Interviewer: How does a binder grip a surface where greasy side chains lie among charges of both signs? That is the problem at this site on a CdiI immunity protein domain-containing protein from an unclassified Achromobacter.

The target: MDIDPDSELEQFLGAYFHEDYDLFGDTIEEIALCYKRVTSPDRIKQVCVEMDAFVAKYGAEAEVVFARHWGSFDPKLWGHSVASFFDELKRVLNR

The starting 65-residue minibinder: MAAERREWAYIAILALRRAIEEGVDLEEVLRELREAARYLGVNPEGQAENLREAVERERRRRARR

A model of the two together, with the target as the first chain:
Amino acid sequence: MDIDPDSELEQFLGAYFHEDYDLFGDTIEEIALCYKRVTSPDRIKQVCVEMDAFVAKYGAEAEVVFARHWGSFDPKLWGHSVASFFDELKRVLNR
Amino acid sequence: MAAERREWAYIAILALRRAIEEGVDLEEVLRELREAARYLGVNPEGQAENLREAVERERRRRARR
């Protein structure tokens, strides 16, 4: 299934969770805060909705679909599934 | 769109190196970064704040070494 290249999720992950993510922080929290600083509350709500929709839509396939679209960042190296990674992102973005 | 956002991230990396490794005045780097962000249609003030935080974080990392 296609990821909308203009979706908020693509804009978030594509810009902040690529091979040079350590510019933005040493932790997922620090990296996500860089996005939060430039993103309106409405867009933050949208990206969280899209993360939930992604997990719901792809289920067991979430790991493969994530790797296909954002494979330069691997949540498993951080001890996360895609679902738990998105849970951490949402926790940071909503505080 | 997505490619432009990744290009912006790369520009931020280069700005960080100028401020930290080359000793360029931070306010000068921030001014240049804001101008580049405006040219690319990216939020200039939010990105400037991100660079300021990145510089402070790197200074703290170096102080711990």

Designer: It has to cover the greasy patches while suiting the charges beside them. Every binding verdict here, like every structure, is computed rather than measured.

Interviewer: Binder R57, in helix 3, hydrogen-bonds to the backbone of target L23 and F24 and rests against G25. Would R57->E disrupt binding?

Designer: Yes, predicted binding suffers, and no reliable pose emerges. Glutamate probably fails because it cannot donate those hydrogen bonds.

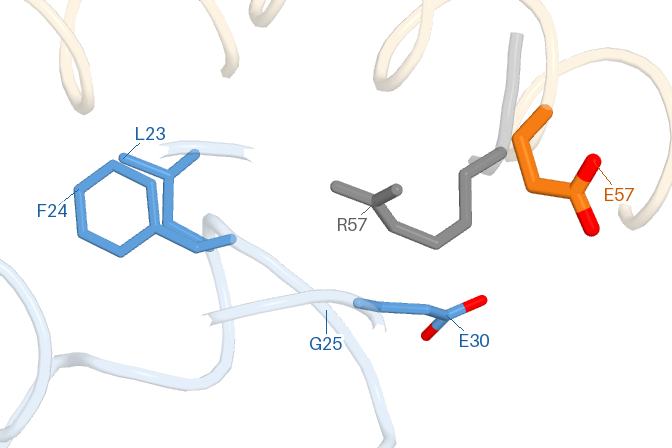
R57->E overlaid on the earlier pose, with the old side chain gray, the new one orange, and target L23, F24 and G25 blue. Here and below, any dashes link polar atoms that lie close in one sampled model; some don't hold up in repeat predictions, and the text doesn't count them.

Interviewer: Binder G46, in helix 3, grazes target R37 and V38. After G46->I, how well does it bind?

Designer: Probably less well. The binder's placement becomes uncertain, perhaps because isoleucine finds too little room.

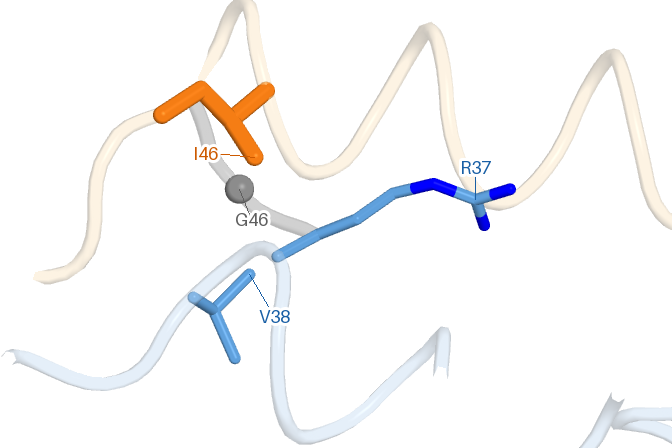
G46->I beside target R37 and V38.

Interviewer: Binder L16, in helix 1, touches target L23, while R57 holds the target backbone. What would you anticipate from L16->F with R57->K?

Designer: A predicted decline, with no dependable pose. Lysine may not reproduce arginine's hydrogen bonding, though either replacement could be responsible.

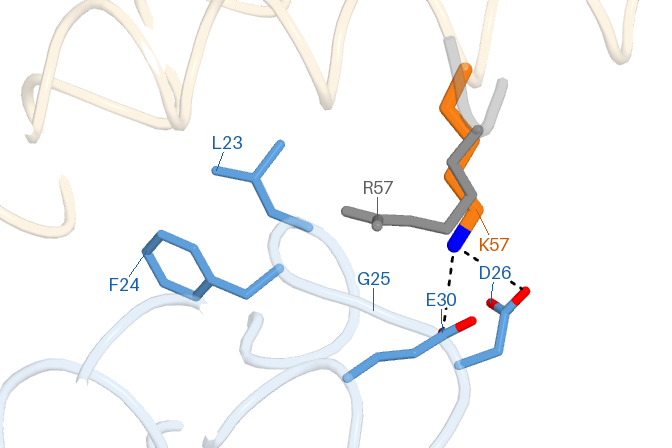
R57->K near target L23, F24, G25 and D26.

Interviewer: Binder loop residue V42 has no steady partner, and Q47, in helix 3, leans on target V38. Does V42->L with Q47->A strengthen or weaken the complex?

Designer: It strengthens the modelled complex, giving a new working design. A47 only brushes target V38, but binder L42 and N43 now pack there, and N43 adds a backbone-to-backbone hydrogen bond. Together the replacements may let the loop settle closer.

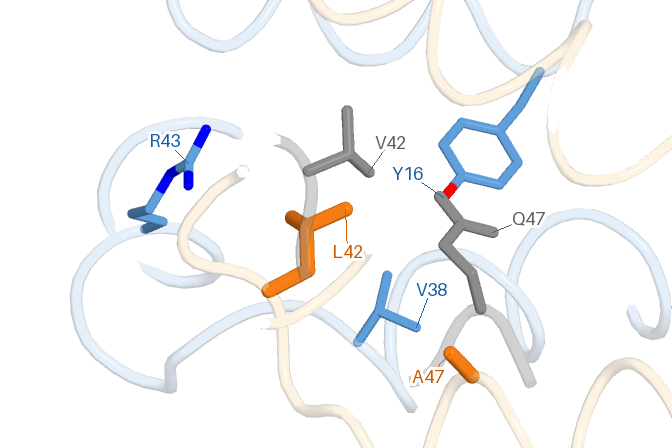
Q47->A and V42->L around target Y16, V38 and R43.

Interviewer: In binder helix 1, R5 pairs with target E8, touches Q11 and lies near R43, while R6 grazes target G14. In helix 3, E49 pairs with target R37, and N50 hydrogen-bonds to target C34 and R37. Could R5->V, R6->Q, E49->L and N50->G weaken the interaction?

Designer: Yes, they likely weaken it, and no convincing pose is predicted. Losing several polar contacts at once is a plausible cause.

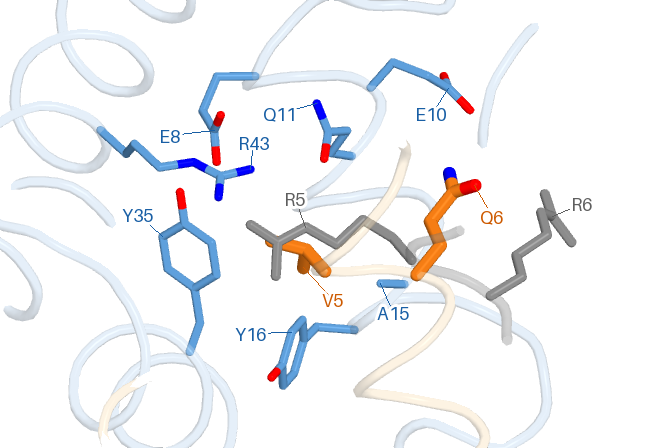
R5->V and R6->Q near target E8, E10, Q11 and R43.

Interviewer: Binder R64, late in helix 3, has no lasting target contact. Would R64->M disrupt binding?

Designer: No, predicted binding looks undisturbed, presumably because methionine finds no partner either. The working design keeps R64.

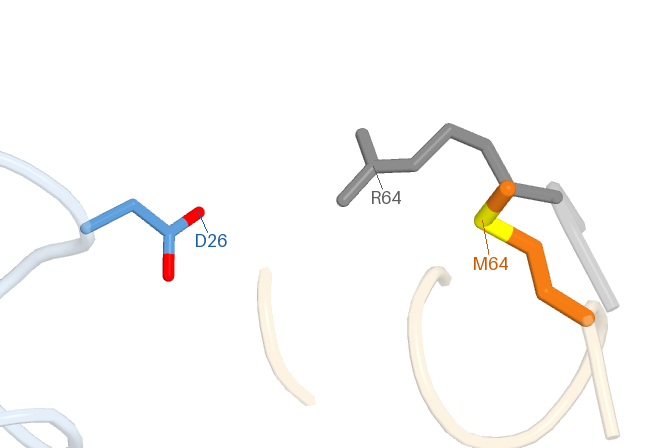
R64->M with target D26.

Interviewer: Binder R5 still sits among target E8, Q11 and R43. After R5->L alone, how well does it bind?

Designer: Probably far better, and this becomes the working design. L5 packs against target Q11, Y35 and R43, with a backbone hydrogen bond to Q11. Binder R6, W8 and I13 gain contacts with target G14, V38 and F24, respectively. Nonpolar packing and relief from target R43's like charge seem to outweigh the lost salt bridge.

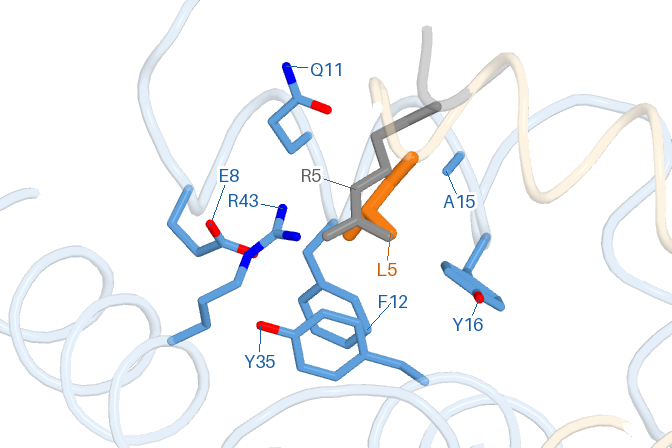
R5->L among target E8, Q11, Y35 and R43.

Interviewer: Binder I13, in helix 1, touches target L23 and F24, and N50 hydrogen-bonds to target R37 and the C34 backbone. Binder E21 and R65 lack steady partners. What would you anticipate from I13->K, E21->D, N50->D and R65->Q?

Designer: A predicted improvement, so all four enter the working design. K13 forms a salt bridge with target D20, and D50 forms one with target R37, while D21 and Q65 stay unengaged. Binder R61 gains packing, though L5, W8 and A9 lose some. The new charge pairs may explain the gain, but this step isolates neither.

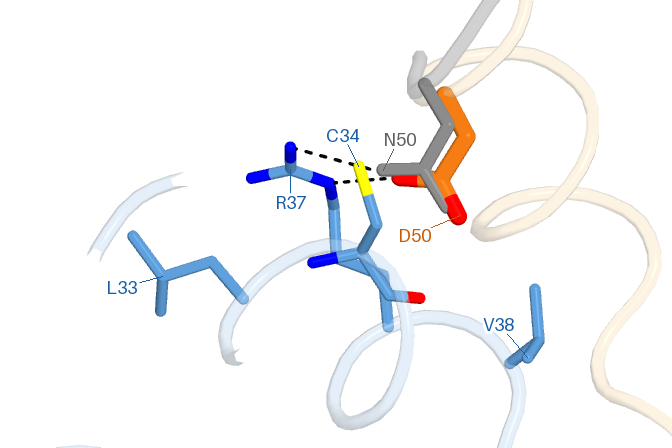
N50->D beside target C34 and R37.

Interviewer: Binder E4 and A47 skim target Q11 and V38, respectively; L16 touches target L23, and D50 pairs with target R37. Do E4->D, L16->F, A47->S and D50->E strengthen or weaken the complex?

Designer: They weaken it greatly in the prediction, leaving no trustworthy pose. The larger side chains at 16 and 50 may fit poorly, but their effects cannot be separated.

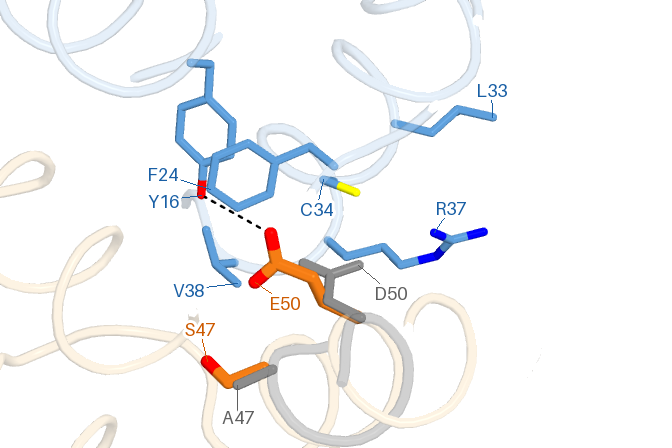
D50->E and A47->S near target C34, R37 and V38.

Interviewer: Binder E7, in helix 1, makes no steady target contact. Could E7->I weaken the interaction?

Designer: Unlikely; predicted binding stays similar. Isoleucine is equally unengaged, which probably explains it, and E7 stays.

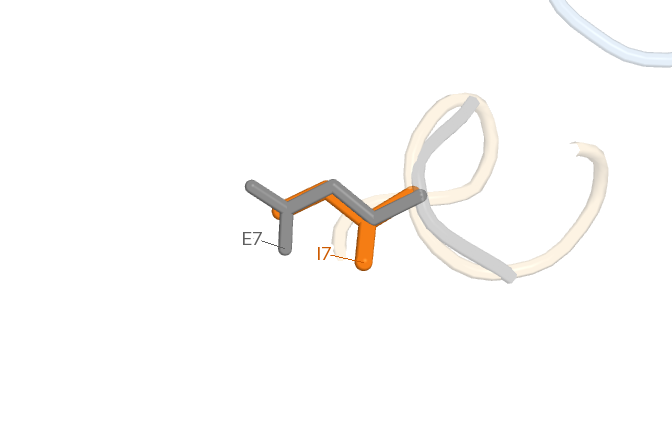
E7->I, with no target residue close enough to draw.

Interviewer: Binder R57 now hydrogen-bonds to the target's L23 backbone and touches G25. Would R57->H disrupt binding?

Designer: Yes, computed binding falls. H57 hydrogen-bonds to target D26 and the D22 backbone, but binder R61 loses target D22, and binder A9 loses target F24. Arginine's reach seems to suit this target loop better.

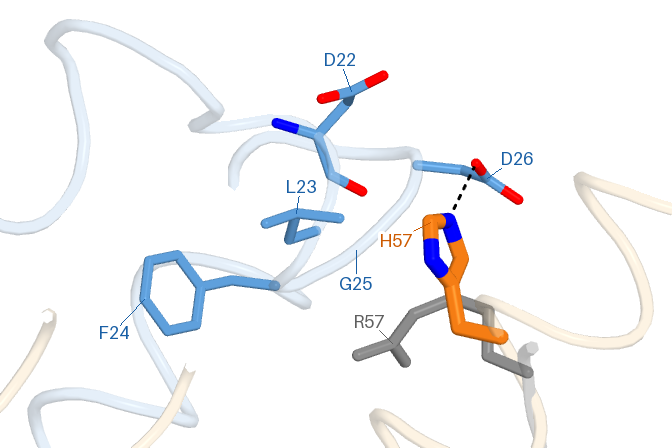
R57->H along target D22, L23, G25 and D26.

Interviewer: Binder A9, K13, L42 and D50 meet target F24, D20, V38 and R37, respectively. After A9->V, K13->P, L42->N and D50->E, how well does it bind?

Designer: Probably far less well, and its position is unresolved. Proline may distort helix 1 while removing a salt bridge, though the other replacements could contribute.

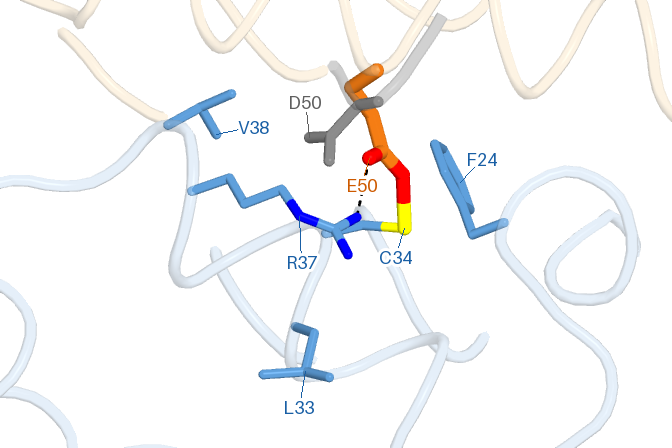
D50->E near target F24, C34 and R37.

Interviewer: Binder L16 rests on target L23, and D50 on target C34 and R37. What would you anticipate from L16->Y with D50->A?

Designer: A steep predicted decline. The tyrosine still touches target L23, but A50 keeps only target C34. Binder K13 also loses its salt bridge, and R57 and R61 lose contacts. Gains at binder W8 and A9 apparently cannot replace the missing charge pairs.

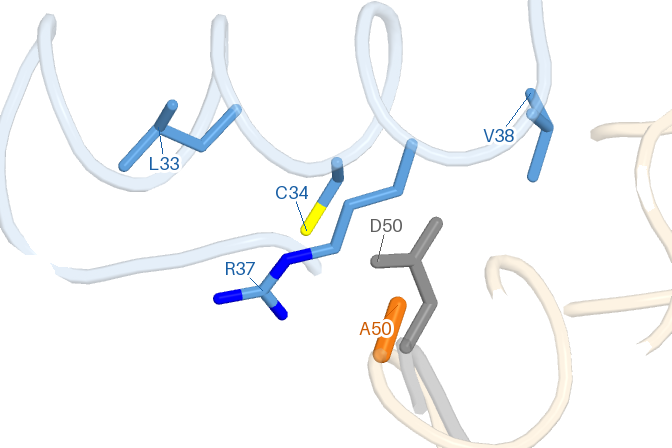
D50->A beside target C34 and R37.

Interviewer: Binder A9 touches target F24, N43 holds target V38, and E49 and D50 meet target R37. Do A9->E, N43->D, E49->T and D50->N strengthen or weaken the complex?

Designer: They weaken the modelled complex. D43 and T49 preserve their contacts, while N50 trades the salt bridge for hydrogen bonds. E9 hydrogen-bonds to target H18 but approaches D20, and binder E4 nears target D6. Poorer charge matching is a likely reason.

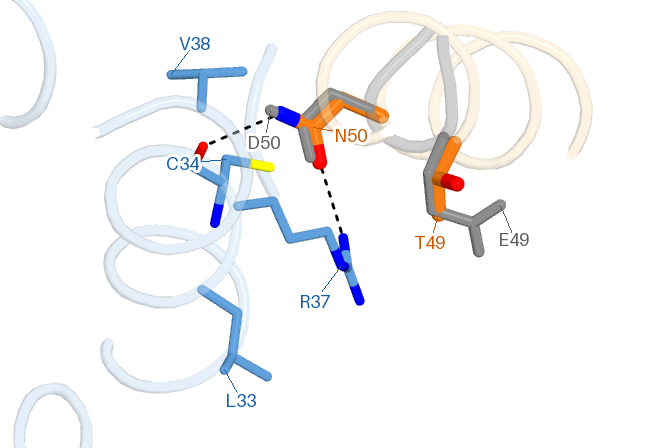
D50->N and E49->T near target C34 and R37.

Interviewer: Binder L5 lies against target Q11 and Y35. Could L5->S weaken the interaction?

Designer: Yes, that is the prediction. S5 retains only packing with target Q11, and binder R6 and A9 lose packing too. Serine is probably too small and polar for this patch.

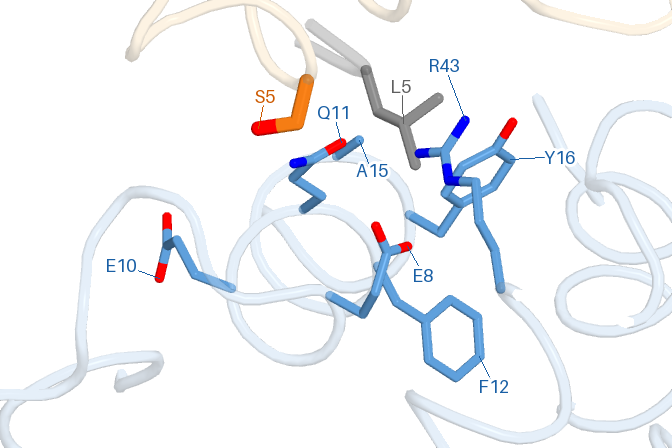
L5->S near target Q11, A15 and Y16.

Interviewer: Beside binder L5 on that patch, R6 pairs with target E10. Binder D50 pairs with target R37, which binder E53 grazes. Would L5->M, R6->K, D50->Y and E53->K disrupt binding?

Designer: Yes, predicted binding drops sharply. M5 and K6 keep their predecessors' contacts, but Y50 packs against target F24 and C34 without the salt bridge, and K53 brings positive charge beside target R37. I suspect those last two, though neither is isolated.

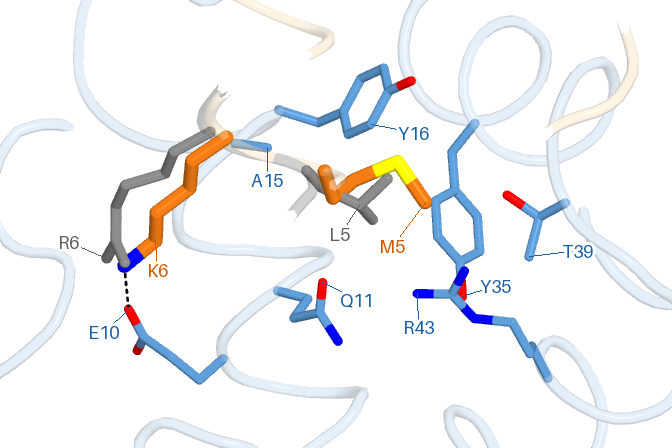
L5->M and R6->K among target E10, Q11, Y16 and Y35.

Interviewer: Binder L5 contacts target Q11 and Y35, and A9 contacts target F24. After L5->F with A9->V, how well does it bind?

Designer: Probably about as well as before, so the working design stands. F5 additionally reaches target Y16, T39 and R43, and V9 adds target A15 and Y16. The contacts do not explain why this extra packing brings no gain.

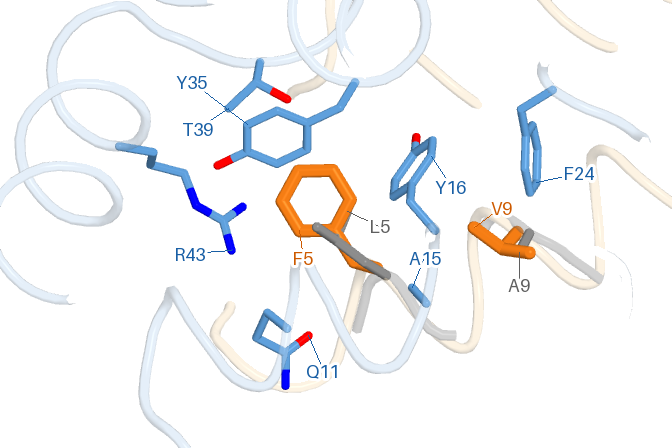
L5->F and A9->V among target A15, Y16, F24 and Y35.

Interviewer: Which design comes out best overall?

Designer: The one carrying R5->L, I13->K, E21->D, V42->L, Q47->A, N50->D and R65->Q. It is predicted to bind far better than the start, with a confidently modelled interface.

Its sequence: MAAELREWAYIAKLALRRAIDEGVDLEEVLRELREAARYLGLNPEGAAEDLREAVERERRRRARQ

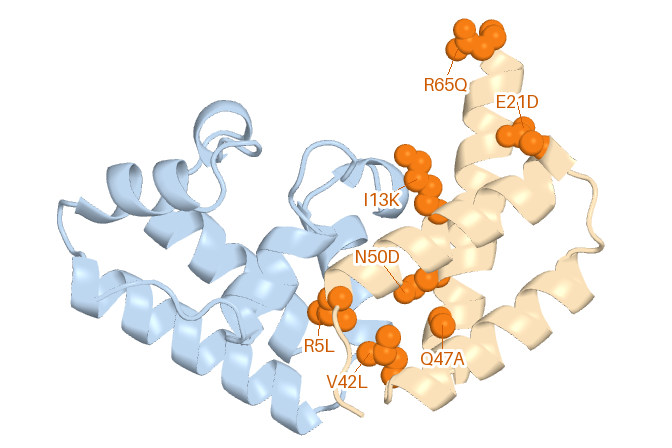
The final complex, with the target pale blue, the binder pale orange, and side chains that differ from the start as orange spheres.

Interviewer: What does this target want from a binder?

Designer: The predictions most clearly favor a sizeable nonpolar side chain at binder position 5, against target Q11 and Y35, and arginine at 57, reaching the target's L23 backbone. Combined replacements support leucine at 42 against target V38, lysine at 13 opposite target D20, and aspartate at 50 opposite target R37. Binder A9 and L16 cover target F24 and L23, while binder R6 and R61 pair with target E10 and D26.

The predictions disfavor isoleucine at 46, serine at 5, and glutamate or histidine at 57. Less certainly, they argue against aromatics at 16, proline within helix 1, and like charges beside target D20 or R37.